The target was a gamma-glutamylcyclotransferase from Motiliproteus, possibly a single domain of the full protein. The site was an arginine-rich surface of helices, loops and a little strand, and the binder was a nanobody of 120 residues.

Target sequence: MNSSMRHPARQVLYLAYGSNLHPQRLGARLSRCTLVARVEIADRRLDFSKRGRDGSGKCTLTELPGHTSFGALFQIPADQIPLLDRIEGGYQRLSIGLDLDGKRQEGFTYLAEPALIETTLLPFDWYLALVTLGARYLGLPPQYQQQLAIQQSRQDLRPEAEVSYQQIAPLDHPDHRRCQHELLEAKLIDWRI

Starting nanobody: QVQLQESGGGLVQPGGSLRLSCAASGSIFNIIMMGWYRQAPGKQREQVATITDAGATDYADSVKGRFTISRDNAKNTVYLQMNSLKPEDTAVYYCNAKRLLDSGIVISSWGQGTQVTVSS

Structure prediction before any mutation:
């Protein structure tokens, strides 16, 4: 059988909760992505304890009963997963169960490898700004945004940091996206190790 | 820094073929994706085809089945084989390389562009 049938690329659901919250940020890193939903993440606290290659704290989620974190759900082509795995060095990819607008769905996310968790780290201020602007873009709850506003950070004094600081202004657009009212609502309902 | 050298553009009749090449040099070890974009006069630059370091490809709908992106990792070169060319493929074609920095930032480098003209 030599006939070639064109099939749409298989799509998968990716949960972001850190600097990939903003679709322009994620879109710069992948060939395509579609923002689908805001996600409620029960019994997890966002912190900056994952050691990055640059020595700074990057986001992960730490189990903490009674605390709620939030994320963004993106649809991406399945063949982009290896690229995202490379970008997310030092994280473990894991499957998750989601309630997306009342329907059960499967997706994936990244959590810090245990060996790379270091609770004394601070994020660079540009990295925290990316997370904060993503939360603002999505319209995440005001108390959650206030939690980000008081997070400690440090200045990136490395000579190469200028490129990182240049990422902020394009995301800090005063005419915020009107897509917030078009987003679906989701809840992370289980973690599948 | 990454430098990109494109070649292979030119004038071709409708239905013809061209092969574009883009050689990358300089600080190339963190390139995660390369690709081709095009821009016709008065239009926005659009993605044509991309290929990741793992070999995954993505194509604009307008070129699927006619164009093929490939790469030679030993030469740090990507190719765009363009078959069944149409007048609407006329544009300047730009090579792009995305590099992942230790900070997690992805930056792009662009070539100077090569003209493709499809005309009888």
């Amino acid at each position: 059988m030599n006939s070639s049938m064109r099939h749409p690329a298989r799509q998968v659901l990716y949960l972001a909760y850190g600097s990939n919250l903003h679709p322009q940020r994620l879109g710069a890193r992948l060939s395509r992505c579609t923002l689908v939903a805001r996600v409620e993440i029960a019994d997890r606290r966002l912190d900056f304890s994952k050691r990055g290659r640059d020595g700074s704290g990057k986001c992960t989620l730490t189990e903490l009963p009674g605390h709620t974190s939030f994320g963004a759900l993106f649809q991406i082509p399945a063949d982009q997963i290896p690229l995202l795995d490379r970008i997310e060095g030092g994280y473990q990819r894991l499957s998750i169960g989601l309630d997306l607008d009342g329907k059960r769905q499967e997706g994936f996310t990244y959590l810090a490898e245990p060996a790379l968790i270091e609770t004394t780290l601070l994020p660079f201020d540009w990295y925290l700004a990316l997370v904060t602007l993503g939360a603002r873009y999505l319209g995440l709850p005001p108390q959650y945004q206030q939690q980000l506003a008081i997070q400690q950070s440090r200045q990136d004094l490395r000579p190469e940091a200028e490129v990182s600081y240049q990422q902020i202004a394009p995301l800090d657009h005063p005419d915020h996206r009107r897509c917030q009212h078009e987003l679906l609502e989701a809840k992370l309902i289980d973690w599948r190790i | 820094q990454v430098q990109l050298q494109e070649s292979g553009g030119g004038l071709v009749q409708p239905g013809g073929s061209l092969r574009l090449s883009c050689a990358a040099s300089g600080s190339i070890f963190n390139i995660i994706m390369m690709g081709w974009y095009r821009q016709a006069p008065g239009k926005q630059r659009e993605q044509v085809a991309t290929i990741t370091d793992a070999g995954a490809t993505d194509y604009a709908d307008s070129v699927k089945g006619r164009f093929t992106i490939s790469r030679d990792n030993a030469k740090n070169t990507v190719y765009l084989q363009m078959n069944s060319l149409k007048p609407e493929d006329t544009a300047v074609y730009y090579c792009n390389a995305k590099r992942l920095l230790d900070s997690g930032i992805v930056i792009s480098s662009w070539g100077q562009g090569t003209q493709v003209t499809v005309s009888s």

Nanobody residues are numbered sequentially along the chain, without an antibody scheme. All structures and binding outcomes here were computed, and none was measured. Each candidate was made from the baseline, the best design up to that point, and compared with it.

The first candidate was I32E, in CDR1, where the nanobody's Ile32 lay against Leu83, Arg86 and Ile87 of a target helix. The change was predicted to be strongly deleterious and was dropped. The variant could not be placed reliably on the target. Despite the nearby arginine, a carboxylate was probably too costly to bury beside leucine and isoleucine.

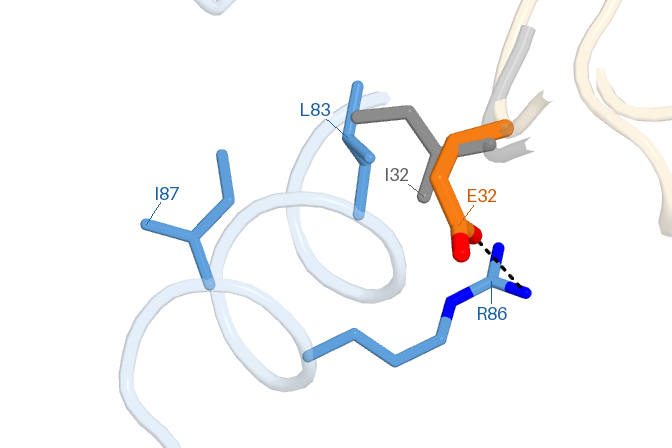
I32E beside the target's Leu83, Arg86 and Ile87, with the old side chain in gray, the new one in orange and target residues in blue. The close-ups each come from a single predicted structure, whose polar contacts are dashed; the discussion ignores those that don't recur across predictions.

I107K changed a CDR3 isoleucine that only grazed the target's Val163. The candidate was predicted to bind better and became the baseline. Lys107 made fuller contact with Val163, although the nanobody's Lys98 lost its hydrogen bond to the backbone of target Ala28. The long hydrocarbon stem of lysine may have reached the valine while leaving its charge in water.

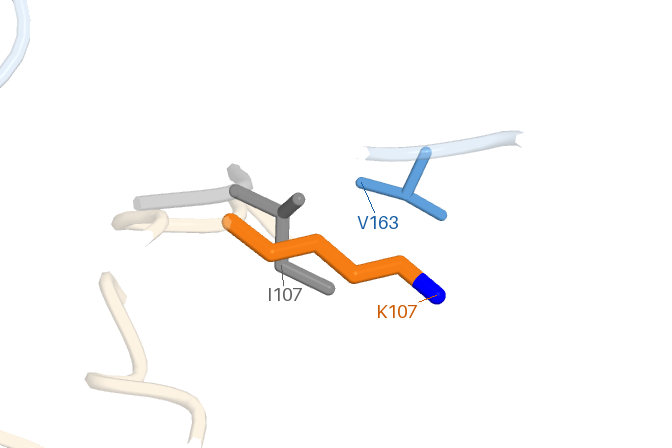
I107K and the target's Val163.

In CDR2, D58E lengthened an aspartate that rested on the target's Ser31 and formed a salt bridge with Arg32. The calculation disfavored it, and Asp58 stayed. Glutamate kept both contacts but came close to the target's Asp79, so repulsion between like charges was the likely cost of the extra reach.

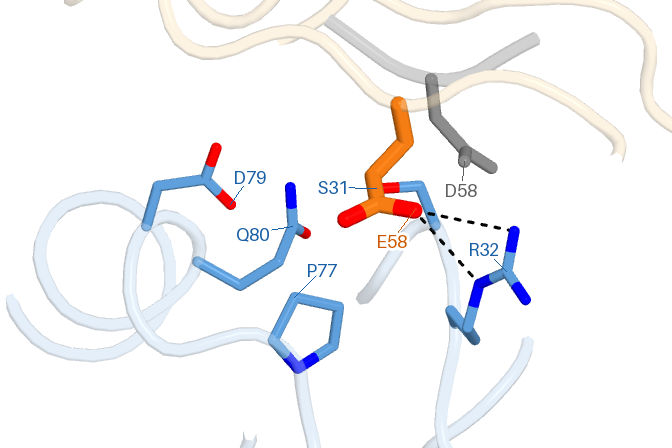
D58E among the target's Ser31, Arg32, Pro77, Asp79 and Gln80.

T57Y replaced the neighboring threonine, which had only slight contact with the target's Asp79. The change was predicted to be neutral and was not kept. The tyrosine reached the target's Arg6, but that contact, perhaps too exposed to matter, brought no evident gain.

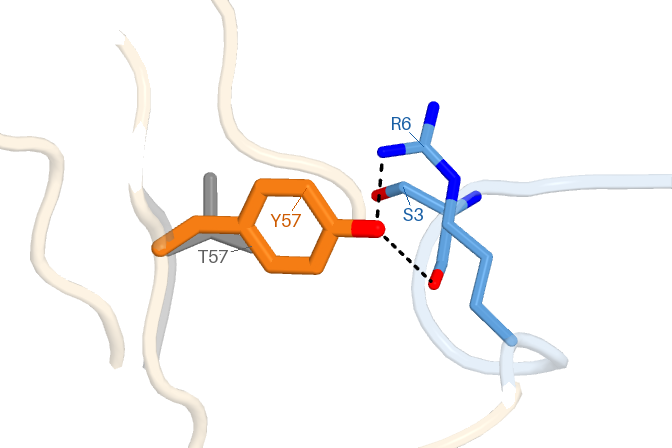
T57Y with the target's Ser3 and Arg6.

S103G removed the side chain of a CDR3 serine that sat against the target's Trp126 and hydrogen-bonded through its backbone to Lys58. The predicted effect was negative, so the serine remained. Glycine hardly met Lys58, and the losses spread: the nanobody's Ile32, Asp102 and Lys107 no longer rested on the target's Ile87, Arg53 and Val163, respectively. A more flexible loop may have seated the whole binder less well.

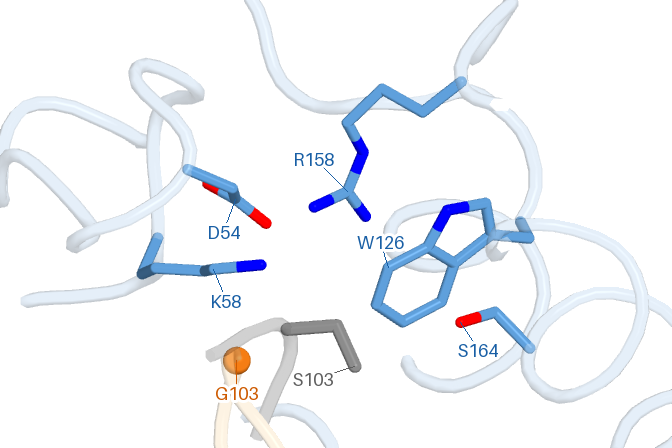
S103G among the target's Asp54, Lys58, Trp126, Arg158 and Ser164.

I105T, also in CDR3, changed an isoleucine lying against the target's Trp126, Ser164 and Gln167. This candidate was superior by the score and became the baseline. Thr105 gave up Trp126, but touched Val163 and Gln167 and hydrogen-bonded to Ser164 and Gln167. Threonine preserved the branched shape while adding a hydroxyl, which probably suited these polar neighbors better than hydrocarbon alone.

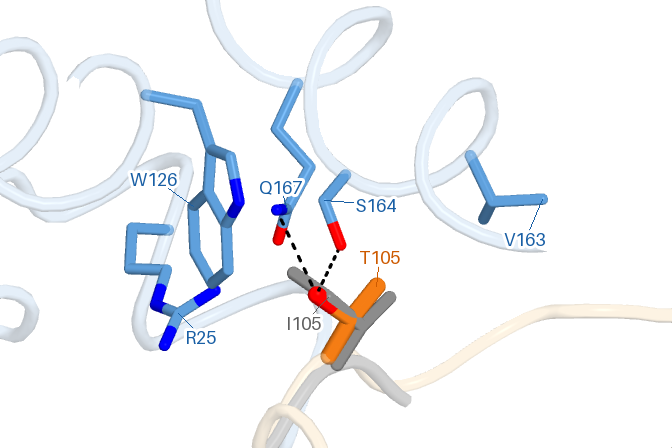
I105T among the target's Arg25, Trp126, Val163, Ser164 and Gln167.

T50V+D53E altered CDR2, where Thr50 contacted the target's Ser31 and Asp53 formed a salt bridge with Arg86. The pair was predicted to be beneficial, and both changes were carried forward. Val50 only brushed Ser31, while Glu53 kept the salt bridge. New hydrogen bonds appeared from the nanobody's Asn30 to Arg86 and from its Asp58 to Ser31. These might explain the gain, but neither change was tried alone, so the credit could not be divided.

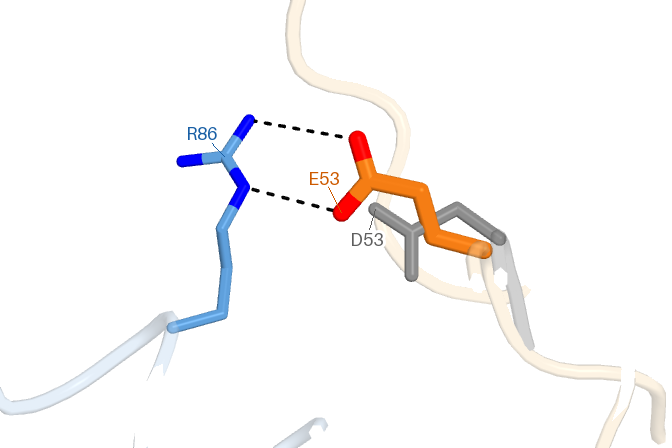
D53E and the target's Arg86.

N30S+D58H changed both residues that had just gained those bonds: Asn30, bonded to the target's Arg86, and Asp58, engaged with Ser31 and Arg32. The candidate was far inferior by the score and was discarded. Ser30 scarcely reached Arg86, and His58 still touched Ser31 but without the hydrogen bond or the Arg32 salt bridge. The nanobody's Met33 lost contact with target Leu30 and Ser31, and its Gln47 lost a bond to the Ser31 backbone. New contacts with the target's Arg86 and Pro82 did not compensate. The missing salt bridge was a plausible cause, though its share could not be separated from that of N30S.

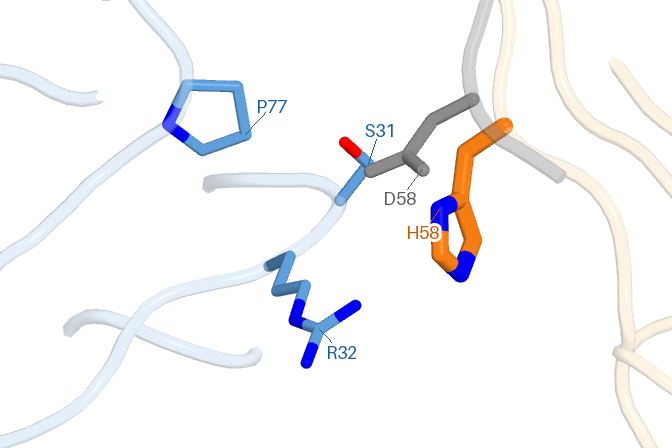
D58H with the target's Ser31, Arg32 and Pro77.

E53M exchanged the glutamate paired with the target's Arg86 for an uncharged side chain of similar length. It was predicted to bind worse, and Glu53 was retained. Met53 found no lasting contact, and the nanobody's Asn30 lost its bond to Arg86. In CDR3, Ser103 lost a bond to target Ser164 and Thr105 fitted less closely against Gln167, although Lys98 regained its bond to target Ala28. Since aspartate and glutamate had both formed the salt bridge, charge appeared to be what this position needed.

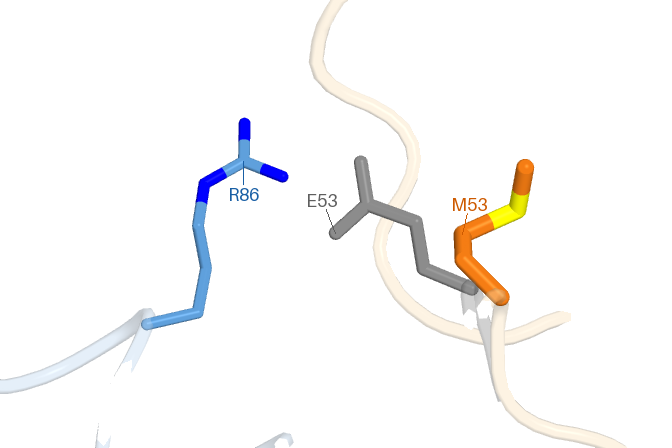
E53M and the target's Arg86.

T52A shortened a CDR2 threonine at the fringe of the target's Gln80 and Leu83. The change was disfavored by the calculation and dropped. Ala52 had no persistent contact, while the nanobody's Glu53 settled closer against target Arg86. The contacts did little to explain the result; the threonine may have supported the shape of the loop.

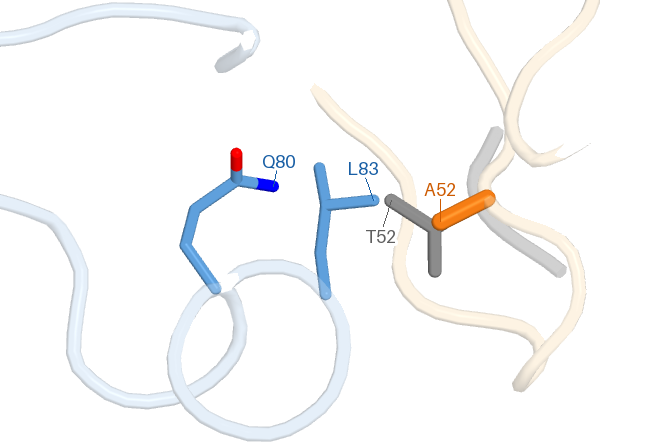
T52A with the target's Gln80 and Leu83.

L100R replaced a CDR3 leucine that lay against the target's Arg86 and Ile87. The predicted effect was strongly negative, and Leu100 stayed. No dependable bound arrangement emerged. A long cation would probably have been repelled by Arg86 and nearby Arg29, besides spoiling the nonpolar fit against Ile87.

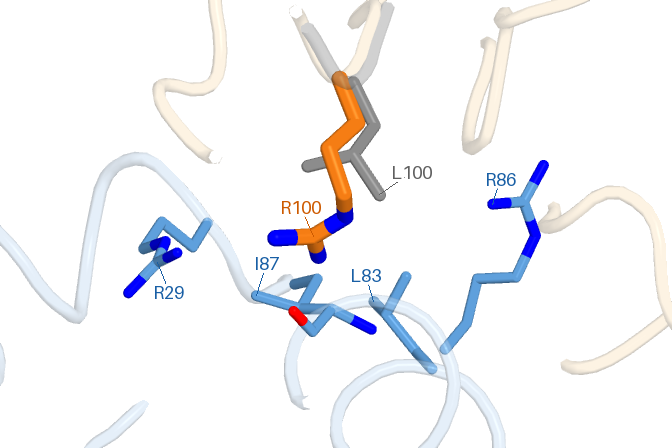
L100R laid onto the baseline's pose, with the target's Arg29, Leu83, Arg86 and Ile87.

D102F put an aromatic ring in place of a CDR3 aspartate that by then both rested on the target's Arg53 and formed a salt bridge with it. The candidate was inferior by the score and was not kept. Phe102 still touched Arg53, but the ring was apparently no substitute for the charge. The nanobody's Ser103 and Thr105 also lost hydrogen bonds to target Ser164 and Gln167, respectively, while the bond from its Lys98 to target Ala28 returned.

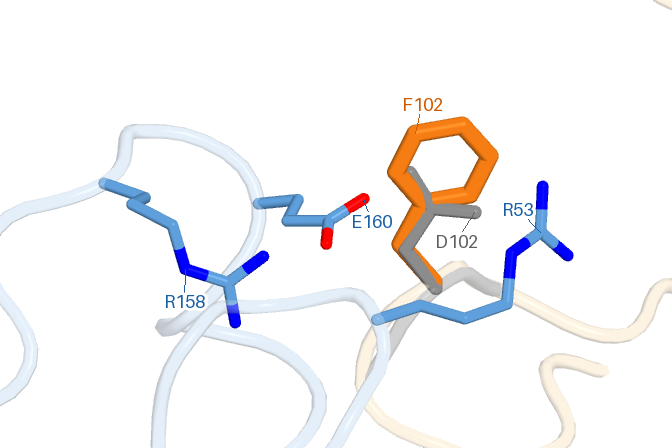
D102F with the target's Arg53, Arg158 and Glu160.

G104L added a side chain to the CDR3 glycine whose backbone hydrogen-bonded to the target's Arg29. The variant was predicted to bind much worse and was dropped. That bond survived, but the nanobody's Asp102 no longer lay against target Arg53, and Ser103 lost its backbone bond to Lys58. New contacts from Glu53 to target Arg86 and from Leu101 to target Val163 did not offset this. The loop probably needed the small size or backbone freedom of glycine.

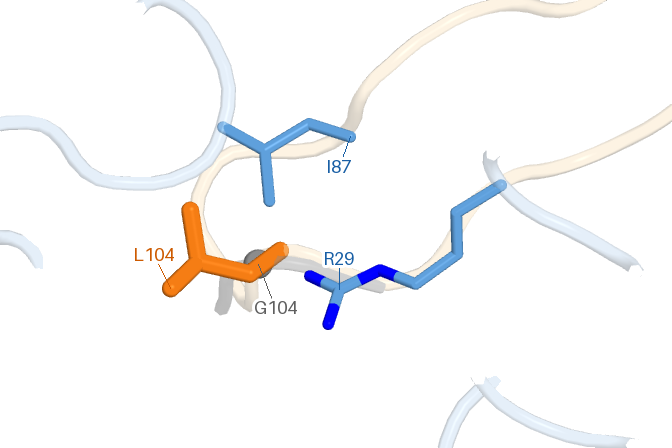
G104L with the target's Arg29 and Ile87.

N30E+L101E changed the CDR1 asparagine bonded to the target's Arg86 and a CDR3 leucine that had no stable target contact. The calculation showed no clear preference, so the baseline stood. Glu30 formed a salt bridge with Arg86, while Glu101 remained unengaged. Another acid may have added little to an arginine already paired with Glu53, though the two changes could also have offset each other.

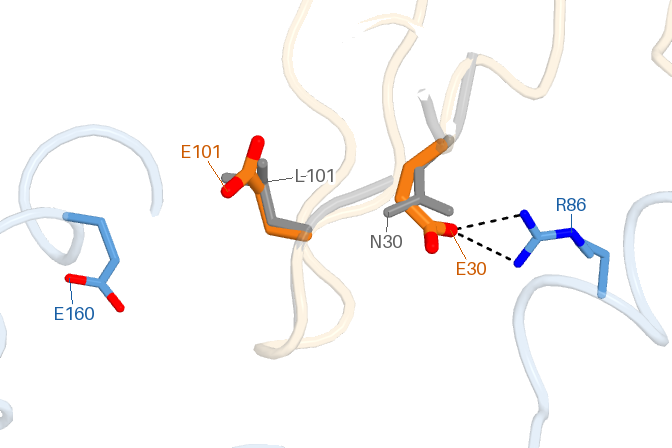
N30E+L101E with the target's Arg86 and Glu160.

L100S+K107E changed the leucine against the target's Arg86 and Ile87 and the lysine against Val163. The pair was predicted to be deleterious, and neither change was adopted. Ser100 kept only a faint contact with Ile87, whereas Glu107 still rested on Val163. The nanobody's Asn30, Ser103 and Thr105 lost hydrogen bonds to the target's Arg86, Ser164 and Gln167, respectively, although Leu101 reached Val163 and the Val106 backbone bonded to Gln167. Reduced nonpolar contact at position 100 was a likely contributor, but the charge reversal could also have mattered.

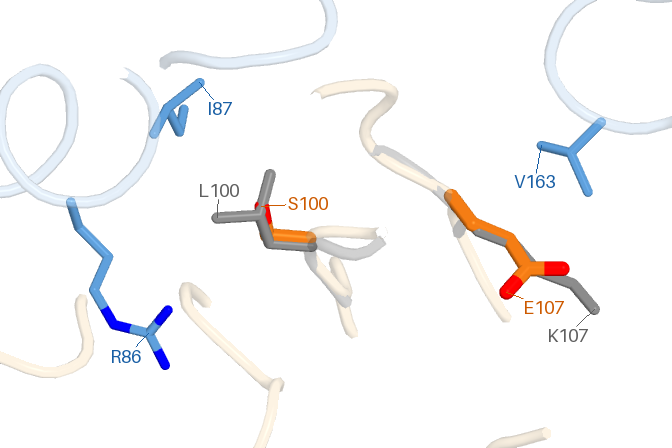
L100S+K107E with the target's Arg86, Ile87 and Val163.

I32T placed a smaller, polar residue where the nanobody's Ile32 met the target's Leu83, Arg86 and Ile87. Its predicted effect was negligible, and the isoleucine was kept. Thr32 retained only Leu83, and the nanobody's Thr105 lay less closely against target Gln167. This tolerance suggested that the large penalty for I32E had come from the charge or shape of glutamate more than from losing the contacts of isoleucine.

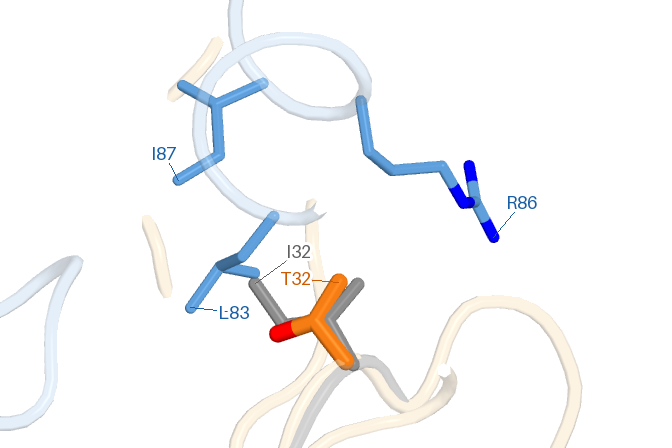
I32T with the target's Leu83, Arg86 and Ile87.

The best design overall was T50V+D53E+I105T+I107K. It was predicted to bind far better than the starting nanobody, and its interface was modelled with confidence.

Final nanobody: QVQLQESGGGLVQPGGSLRLSCAASGSIFNIIMMGWYRQAPGKQREQVAVITEAGATDYADSVKGRFTISRDNAKNTVYLQMNSLKPEDTAVYYCNAKRLLDSGTVKSSWGQGTQVTVSS

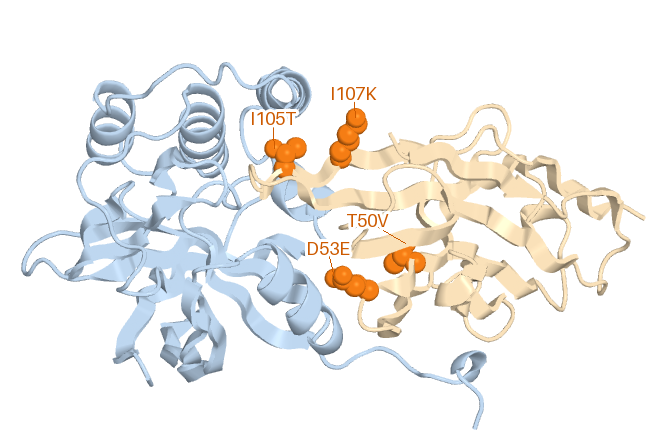
The whole final complex, with the target in pale blue, the nanobody in pale orange and side chains that differ from the start as orange spheres.

For this target, the predictions favored acidic side chains facing particular arginines: the nanobody's Glu53 at Arg86, Asp58 at Arg32 and Asp102 at Arg53. Length mattered at position 58, where glutamate came too near the target's Asp79. The target patch around Leu83 and Ile87 was best met by uncharged residues, with leucine at nanobody position 100 and isoleucine or threonine at 32. Along CDR3, the calculations favored Ser103 and Gly104, whose backbones bonded to the target's Lys58 and Arg29, then threonine at 105 for hydrogen bonds to Ser164 and Gln167, and lysine over isoleucine at 107 beside Val163.

The changes most clearly to avoid, by these predictions, were glutamate at nanobody position 32, arginine at 100 and bulk at 104. Removing the acids, or trimming Thr52 or Ser103, was also disfavored, while a tyrosine at 57 or added acids at 30 and 101 offered no computed advantage.